The target is a DUF3783 domain-containing protein from Caldisericum exile.

Target sequence: MAKKFLLLGNFTNEEIVKIMQKVKEVINIEDVIFATLTETVKEWKVKDWLKELEEEDAYFKKQKSNK

Starting antibody Fv, numbered sequentially along each chain: VH: QVQLPESGPRLVKPSETLSLTCSVSGESVDDFTFAWTWIRQHPGKGLEWIGNIEYDGDTDYSPSLKTRLTISIDTSKNQFYLRLNSATAADTAVYYCARVVGVLLFAHLEMGYMDVWGQGTTVTVSS VL: DIVMTQSPLSLPVTPGEPASISCRSSQSVTYRGDYNLLDWYLQKPGQSPQLLIYLASDRASGVPDRFSGSGSGTYFTLKISRVEAEDVGVYYCMQSLTLPRTFGQGTKVEIK

The predicted pose of the binder on its target:
Amino acid sequence: MAKKFLLLGNFTNEEIVKIMQKVKEVINIEDVIFATLTETVKEWKVKDWLKELEEEDAYFKKQKSNK
Amino acid sequence: QVQLPESGPRLVKPSETLSLTCSVSGESVDDFTFAWTWIRQHPGKGLEWIGNIEYDGDTDYSPSLKTRLTISIDTSKNQFYLRLNSATAADTAVYYCARVVGVLLFAHLEMGYMDVWGQGTTVTVSS
Amino acid sequence: DIVMTQSPLSLPVTPGEPASISCRSSQSVTYRGDYNLLDWYLQKPGQSPQLLIYLASDRASGVPDRFSGSGSGTYFTLKISRVEAEDVGVYYCMQSLTLPRTFGQGTKVEIK
């Protein structure tokens, strides 16, 4: 199933937590990658950033299953 | 108001299992945005992280304790638990439970901070 | 494990004066150049630790603005612009970049 991306910029961490809790009321959050805009990625092409996010999400999920 | 009282036996005999409960109120443990953690503080010493658990039962353990350690969660009771097998005097400490708030770096709670702490419970391992 | 080293370990202060505590990590705790995974906690006498600063510089809810954090990479500073009597206790830095989470040894702040 294709991943959904929620890309958040200039929010405090407290705001992001509340936003994520509200998103769970609407959609299945297991299919969602939450990411924040950072100084590092703001010069990237969006396609490159989304590919990196998918790869990192897959890496961490594999790490949890190997526990 | 989120509160995290710790409970369990305060005196544990060597070789027995140290068992603690963290009872969460004011907040559901069945929430993907938080993790739940155990931290201890030896007499006169600093803080030592023990491990984390998430709402779905996923755990991370301190390598130094991993072989003796089980952390579990019961979302229906809104509680999470610490079991440390084969206790020794070196396990004498104040034990805290705490809530971990995630840093939104690809939704991974390993990278979170502890915003609410329990009051702590002292466990003494002695004959 | 990432080793966290605090300095000084003991900090006697006069109320109304500034205080500064440093925390050095054995390797960078900055994730992907942007997130400084370094937090500060205060343990007042007889109390549980409480969060002061997260992400190196973000103040936790209810923490007075006299507390500020800064730094990146391997070196971080907590500053108290004007120390008050209620600020006494042991201050800990903690990194959360890699497991296990590790704390500094603590800095005891007390009124001289």

All structures and binding effects described here are computed predictions, not measurements.

Trial 1. What would you expect if light-chain D34H/Y54H were applied to the starting design, our initial reference?

Result: Expect much weaker predicted binding. Light-chain Asp34 hydrogen-bonds to target Thr38 and Thr40, including the Thr40 backbone, while light-chain Tyr54 only grazes target Asn13 and Glu14. A histidine ring may fit poorly where the compact carboxylate accepts these bonds, but the variant has no reliable pose to confirm it. The reference stands.

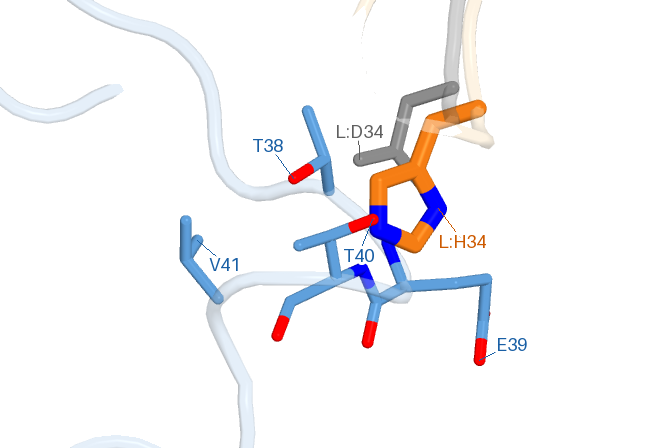
Light-chain D34H laid onto the reference pose, with the old side chain gray, the new one orange, and target Thr38 and Thr40 among the blue residues. Each close-up shows one of several predicted models, with close polar atoms joined by dashes; the text counts only contacts that most of the models share.

Trial 2. In which direction does heavy-chain Y55V/D58R push binding?

Result: Downward, by prediction. Heavy-chain Asp58 forms salt bridges with target Lys64 and Lys67, whereas heavy-chain Tyr55 hardly reaches target Ile29. Arginine would bring positive charge to those lysines, so repulsion is plausible, although the variant cannot be placed with confidence. Neither substitution is kept.

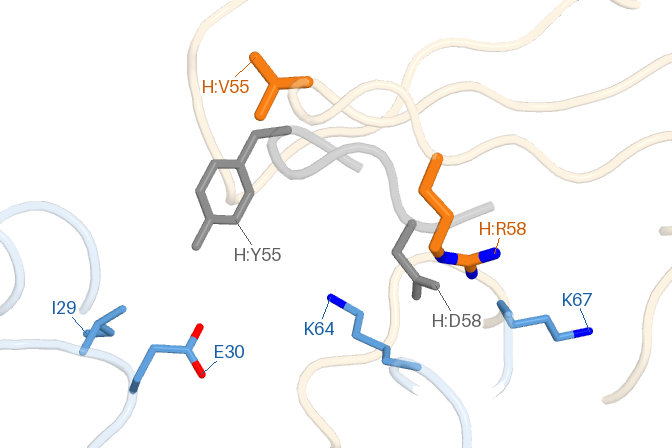
Heavy-chain Y55V/D58R with target Ile29, Lys64 and Lys67.

Trial 3. Give a verdict on heavy-chain D60E with light-chain D34T: tighter, looser, or same binding?

Result: Looser in the model, so the reference stays. Heavy-chain Asp60 pairs with target Lys67, and glutamate keeps that charge on a longer arm. Threonine at light-chain 34 removes the carboxylate facing target Thr38 and Thr40. Either could upset polar bonding geometry, but the new pose is uncertain.

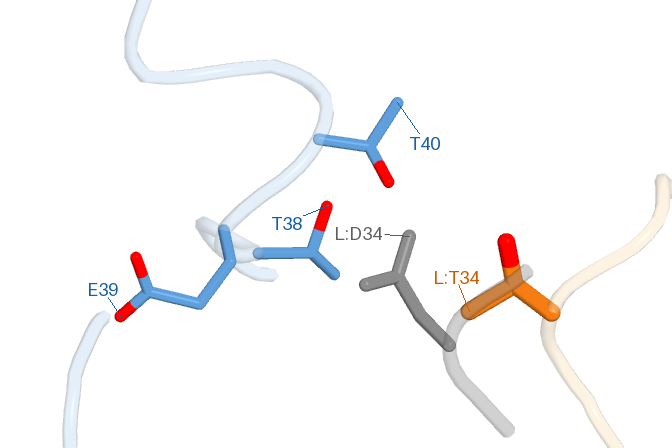
Light-chain D34T with target Thr38, Glu39 and Thr40.

Trial 4. Compare the heavy-chain T33H/D60F variant with the reference: which binds the target more tightly?

Result: The reference does, by a wide predicted margin. Heavy-chain Thr33 rests against target Val17, Met20 and Gln21, hydrogen-bonding to the glutamine. Histidine may crowd that helix, and phenylalanine cannot replace the salt bridge from heavy-chain Asp60 to target Lys67. No dependable pose emerges, and both are dropped.

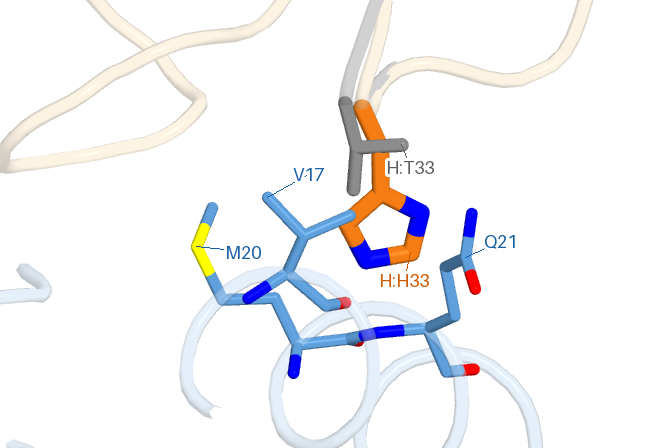
Heavy-chain T33H laid onto the reference pose beside target Val17, Met20 and Gln21.

Trial 5. What would you expect from light-chain D34N/Y35T?

Result: Expect weaker computed binding, leaving the reference in place. Light-chain Tyr35 hydrogen-bonds to target Thr36 and leans on Thr38, a reach threonine probably lacks. Asparagine preserves the size of light-chain Asp34 but not its charge. The variant's own contacts remain unresolved.

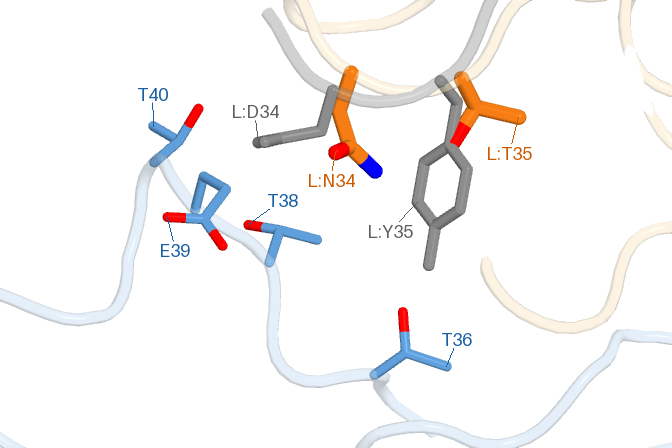
Light-chain D34N/Y35T with target Thr36, Thr38 and Thr40.

Trial 6. In which direction does light-chain G33R/D34Y push binding?

Result: Sharply downward in the prediction, and the pair is discarded. Light-chain Gly33 just brushes target Thr40, next to the bonds made by light-chain Asp34. Large side chains may not fit so close to the target's threonines, though there is no trustworthy pose to check.

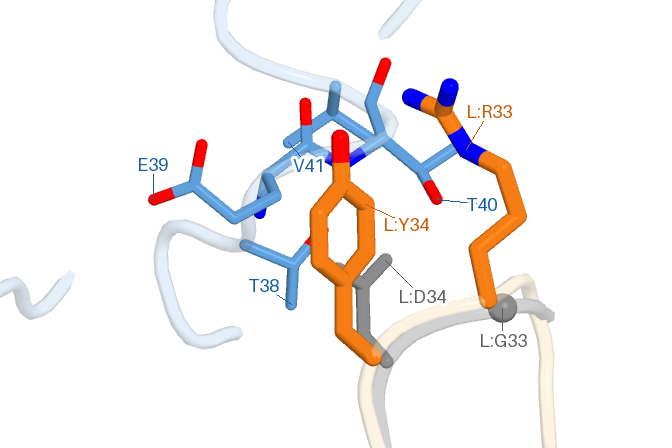
Light-chain G33R/D34Y laid onto the reference pose near target Thr38 through Val41.

Trial 7. Give a verdict on heavy-chain T33V/Y55H/L104S/A107G: tighter, looser, or same?

Result: Tighter, as modelled, and this becomes the reference. Heavy-chain Val33, shaped like threonine, still sits against target Met20 and Gln21 without the hydrogen bond. Heavy-chain Ser104 trades leucine's packing on target Leu8, Ile16, Met20, Phe34 and Thr36 for a hydrogen bond to target Glu56. Heavy-chain His55 makes no lasting contact, and Gly107 now skims target Met20.

Elsewhere in the heavy chain, Glu27 gains a bond to target Gln21, Leu105 settles against target Glu56 and Asp57, and Gly102 loses its backbone bond to target Asn13. CDR-H3 may be rearranging, but no single substitution can take the credit.

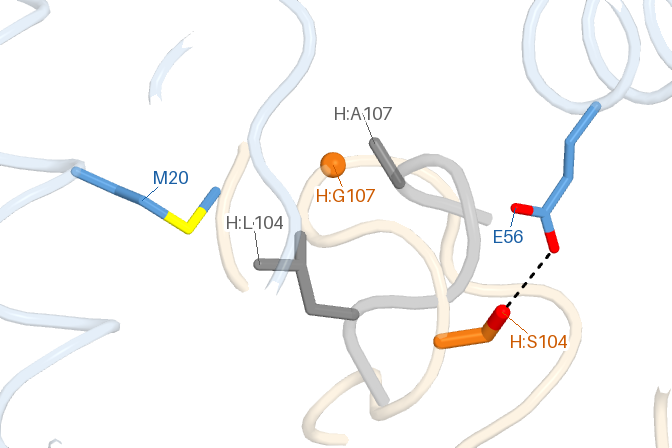
Heavy-chain L104S/A107G near target Met20 and Glu56, with the old binder laid onto the new pose.

Trial 8. Which binds more tightly, the reference or a variant with heavy-chain F32M and light-chain D34L?

Result: The reference is predicted to bind far more tightly, and stays. Heavy-chain Phe32 lies against target Met20, Lys24, Ile29 and Phe34, a patch flexible methionine may cover less well. Leucine cannot reproduce the side-chain hydrogen bonds of light-chain Asp34. The variant finds no convincing pose.

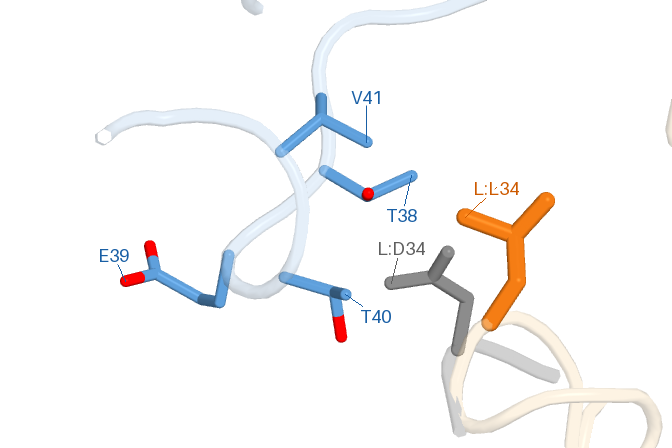
Light-chain D34L laid onto the reference pose beside target Thr38 and Thr40.

Trial 9. What would you expect if heavy-chain E27L/D58S and light-chain Y31S/D34N were applied together?

Result: Expect weaker modelled binding, so none is kept. Heavy-chain 27 loses target Gln21, heavy-chain 58 loses target Lys64 and Lys67, and light-chain 31 loses target Glu56. Light-chain Asn34 still bonds to target Thr40 but no longer to Thr38. The pose shifts, and heavy-chain Phe106 meets target Glu56 as heavy-chain Ser104 and Leu105 leave it. The combined loss of polar anchors probably outweighs that gain.

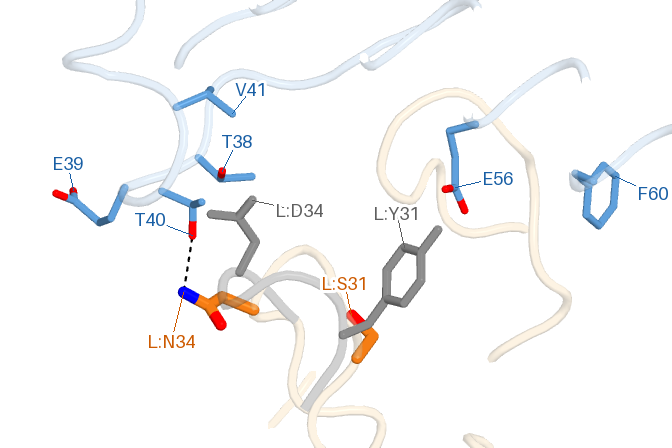
Light-chain Y31S/D34N with target Thr38, Thr40, Glu56 and Phe60.

Trial 10. In which direction does heavy-chain V33L/M111P push binding?

Result: Downward, as computed, and the reference holds. The binder adopts a different pose, with heavy-chain Leu33 against target Asn13, Ile16 and Val17 instead of Met20 and Gln21. Heavy-chain Pro111 loses methionine's contact with target Phe60. Either leucine's extra bulk or proline's backbone restraint could be responsible.

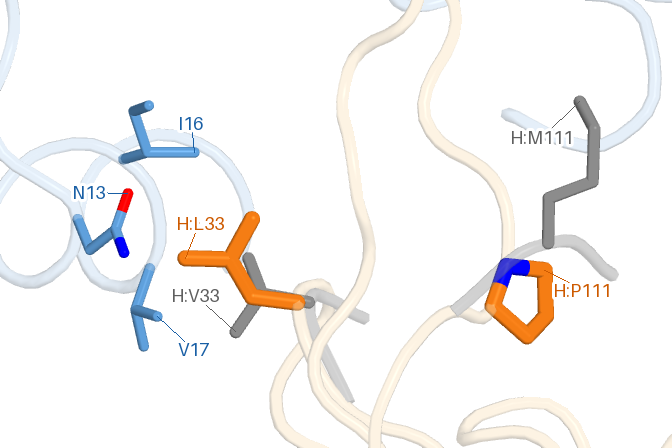
Heavy-chain V33L/M111P with target Asn13, Ile16 and Val17, the old binder laid onto the new pose.

Trial 11. Give a verdict on heavy-chain F32E/F34G/Y113D with light-chain Y54W: tighter, looser, or same?

Result: Looser, by prediction, and all are set aside. In an altered pose, heavy-chain Glu32 leaves phenylalanine's patch and merely grazes target Val17. Heavy-chain Gly34 loses its packing on that valine, while heavy-chain Asp113 and light-chain Trp54 lose target Asn13. Stripping aromatic rings from the heavy chain plausibly loosens its grip on this helix.

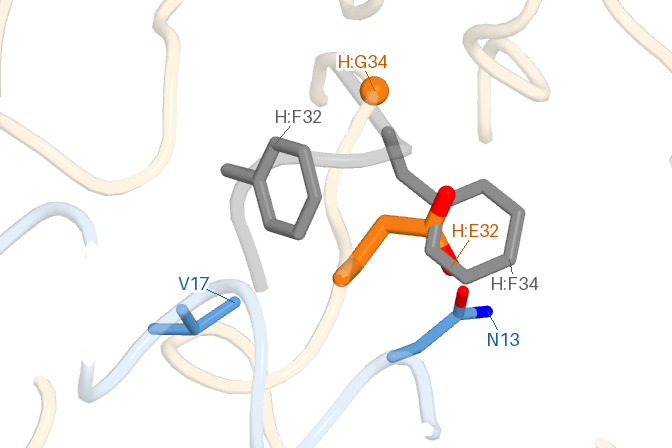
Heavy-chain F32E/F34G near target Asn13 and Val17, with the old binder laid onto the new pose.

Trial 12. Compare the light-chain G33D/L99T variant with the reference: which binds more tightly?

Result: The variant, by a large predicted margin, and it becomes the reference. The local contacts do not explain this: light-chain Asp33 only brushes target Thr40, as glycine did, and light-chain 99 has no stable contact before or after.

The changes appear in the heavy chain. Val101 gains packing on target Val17, Gly102 regains its bond to target Asn13, and Ser104 bonds to the backbone of target Phe34. Meanwhile, heavy-chain Glu27, Phe32 and Phe34 lose target Gln21, Phe34 and Val17, respectively. An indirect effect on how the loops sit is possible.

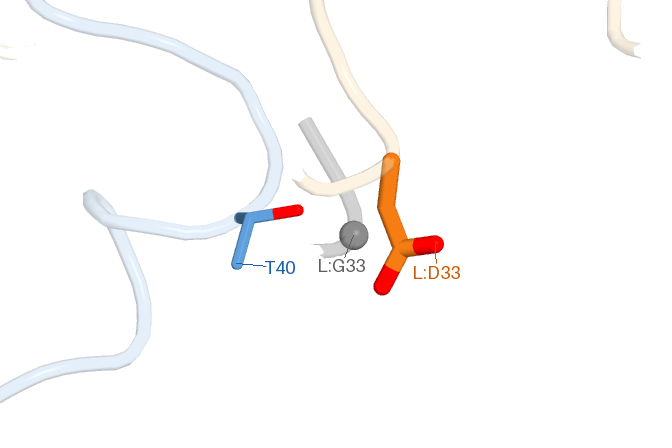
Light-chain G33D with target Thr40.

Trial 13. What would you expect from heavy-chain F34H/L105Y?

Result: Expect much weaker predicted binding, so the reference remains. Both positions stay marginal, heavy-chain 34 near target Gln21 and heavy-chain 105 near target Glu56 and now Thr36. The harm may be indirect: heavy-chain Val101 leaves target Val17, heavy-chain Ser104 loses its bond to target Phe34, and light-chain Tyr54 lifts off target Glu14.

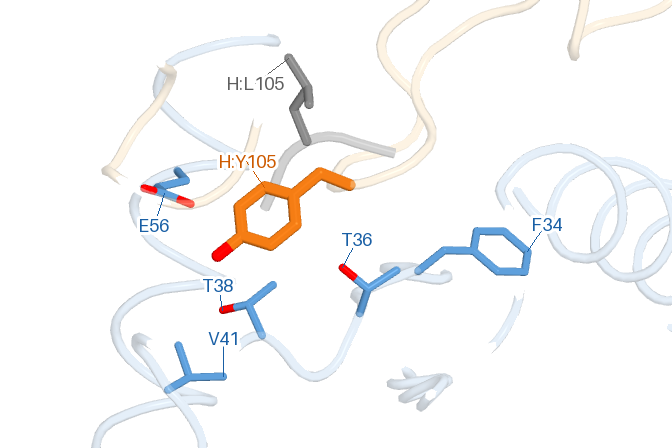
Heavy-chain L105Y with target Phe34, Thr36 and Glu56.

Trial 14. In which direction do heavy-chain Y113L and light-chain Y35F push binding?

Result: Steeply downward in the model, and neither is retained. Heavy-chain Tyr113 hydrogen-bonds to target Asn13, and light-chain Tyr35 to target Thr36. Both substitutions remove a hydroxyl, suggesting that these tyrosines offer more than bulk, but their effects are not separated and the pose is unreliable.

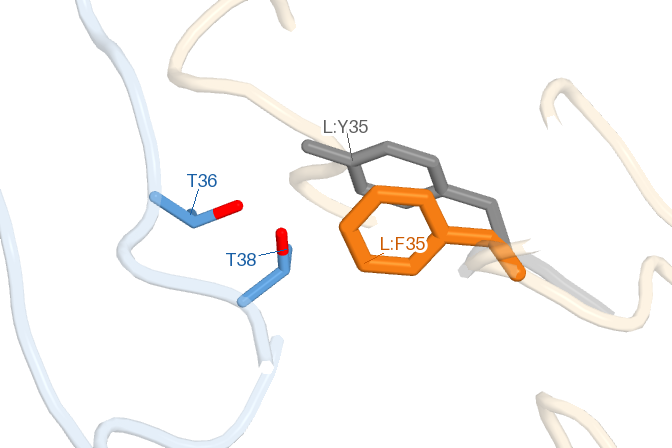
Light-chain Y35F laid onto the reference pose beside target Thr36 and Thr38.

Trial 15. Give a verdict on heavy-chain V33Q/D58V/F106L/Y113Q: tighter, looser, or same?

Result: Far looser, as computed, so the reference is unchanged. Heavy-chain Phe106 nestles among target Trp44, Trp49, Glu52, Leu53 and Glu56, a pocket leucine may underfill. The other substitutions put at risk valine's packing on target Val17 and Gln21, aspartate's bridges to target Lys64 and Lys67, and tyrosine's bond to target Asn13. With no credible pose, the blame cannot be divided.

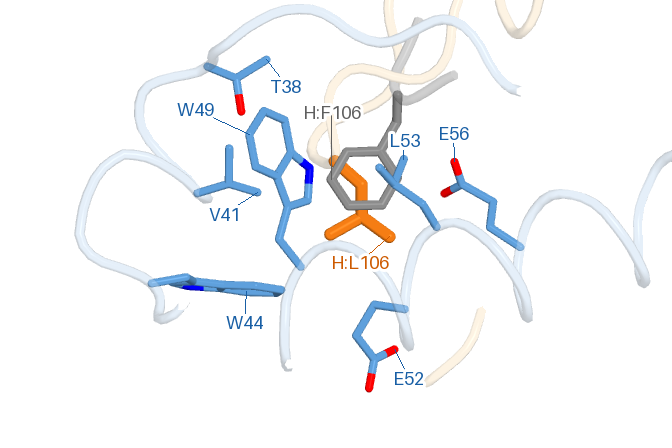
Heavy-chain F106L with target Trp44, Trp49, Leu53 and Glu56.

Trial 16. Which binds more tightly, the heavy-chain F32I/Y113T variant or the reference?

Result: The reference, by far in the prediction, and it is retained. The variant sits differently: heavy-chain Ile32 keeps target Met20 and reaches Phe34 but loses Lys24 and Ile29. Heavy-chain Thr113 no longer bonds to target Asn13. These shorter, branched side chains probably cannot span what the rings did.

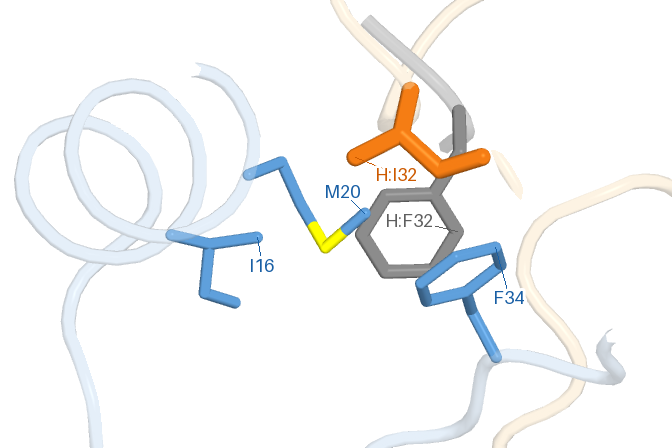
Heavy-chain F32I near target Ile16, Met20 and Phe34, with the old binder laid onto the new pose.

Trial 17. What would you expect if heavy-chain F106W were combined with light-chain L55K?

Result: Expect weaker modelled binding, with neither carried forward. Heavy-chain Trp106 stays in the pocket, gaining target Val41 but losing Glu56. Light-chain Lys55 only skims target Asn13, where leucine packed. Heavy-chain Val101, Ser104 and His108 also lose interactions with target Val17, Phe34 and Glu56, respectively, so the larger ring may displace its loop.

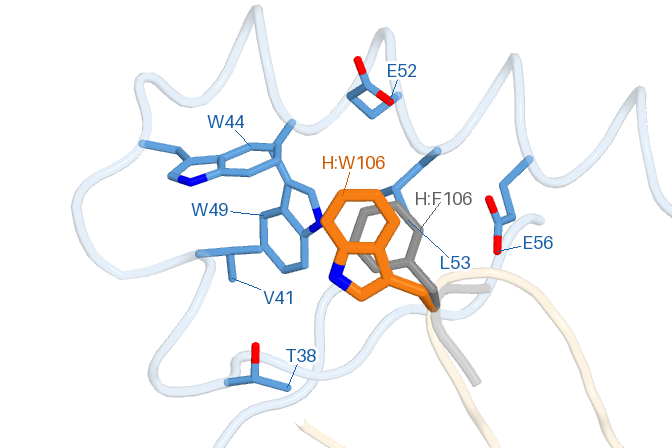
Heavy-chain F106W with target Val41, Trp44, Trp49 and Glu56.

Trial 18. In which direction do heavy-chain S104L and light-chain A60F push binding?

Result: Upward, by prediction, and both are kept. Restored heavy-chain Leu104 gives up serine's bond to the target Phe34 backbone, packs against target Ile16, Phe34, Ala35 and Thr36, and bonds through its own backbone to target Asn13. Light-chain Phe60 rests on target Glu14, which alanine scarcely reached.

Heavy-chain Phe106 adds a backbone-to-backbone bond with target Thr36 and packing on Val41, and heavy-chain Gly107 bonds to target Glu56, while light-chain Leu55 leaves target Asn13. Leucine seems suited to this largely nonpolar site, but serine also belonged to a favored combination, so neither residue's own contribution is established.

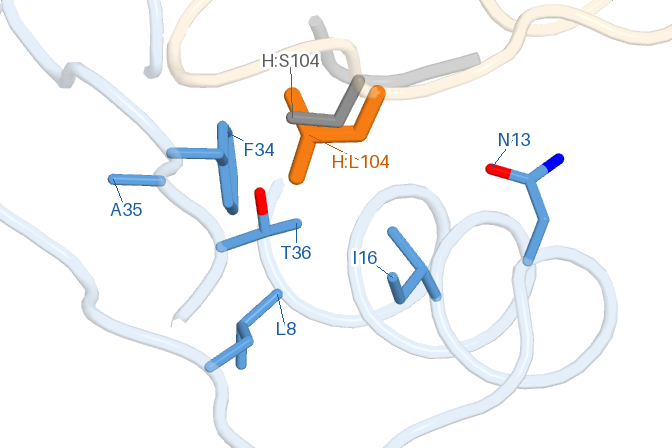
Heavy-chain S104L with target Asn13, Ile16, Phe34, Ala35 and Thr36.

The best design overall carries heavy-chain T33V/Y55H/A107G and light-chain G33D/A60F/L99T. It is predicted to bind far better than the start, with a confidently modelled interface.

Its sequence: VH: QVQLPESGPRLVKPSETLSLTCSVSGESVDDFVFAWTWIRQHPGKGLEWIGNIEHDGDTDYSPSLKTRLTISIDTSKNQFYLRLNSATAADTAVYYCARVVGVLLFGHLEMGYMDVWGQGTTVTVSS VL: DIVMTQSPLSLPVTPGEPASISCRSSQSVTYRDDYNLLDWYLQKPGQSPQLLIYLASDRFSGVPDRFSGSGSGTYFTLKISRVEAEDVGVYYCMQSLTTPRTFGQGTKVEIK

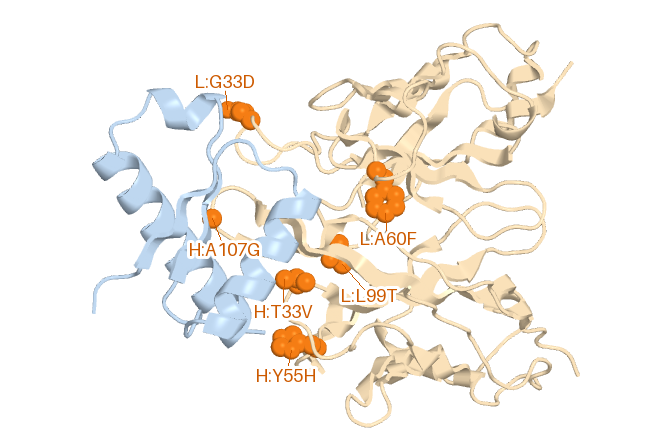
The final complex, with the target pale blue, the binder pale orange, and side chains that differ from the start as orange spheres.

For this target, the predictions favor a hydrophobic CDR-H3 surrounded by polar anchors. Heavy-chain Phe106 fills the pocket at target Trp44, Trp49 and Leu53, heavy-chain Leu104 covers the target strand from Phe34 to Thr36, and the loop's backbone bonds to target Asn13, Thr36 and Glu56. Along the target helix from Val17 to Lys24, they favor an aromatic ring at heavy-chain 32 and a small branched residue at heavy-chain 33.

Around this core, the favored anchors are light-chain Asp34 for target Thr38 and Thr40, heavy-chain Asp58 for target Lys64 and Lys67, and tyrosines at heavy-chain 113, light-chain 31 and light-chain 35 for target Asn13, Glu56 and Thr36, respectively. Light-chain Arg32, never varied, offers positive charge to target Glu52 and Glu56, and light-chain Phe60 covers target Glu14. Light-chain Asp33 and Thr99 are favored as a pair despite little direct contact.

The predictions argue against bulk at light-chain 34, losing the acid at heavy-chain 58, removing the anchoring tyrosines, and resizing heavy-chain Phe32 or Phe106. Because every trial combines substitutions, each of these preferences is an inference from the combinations tried.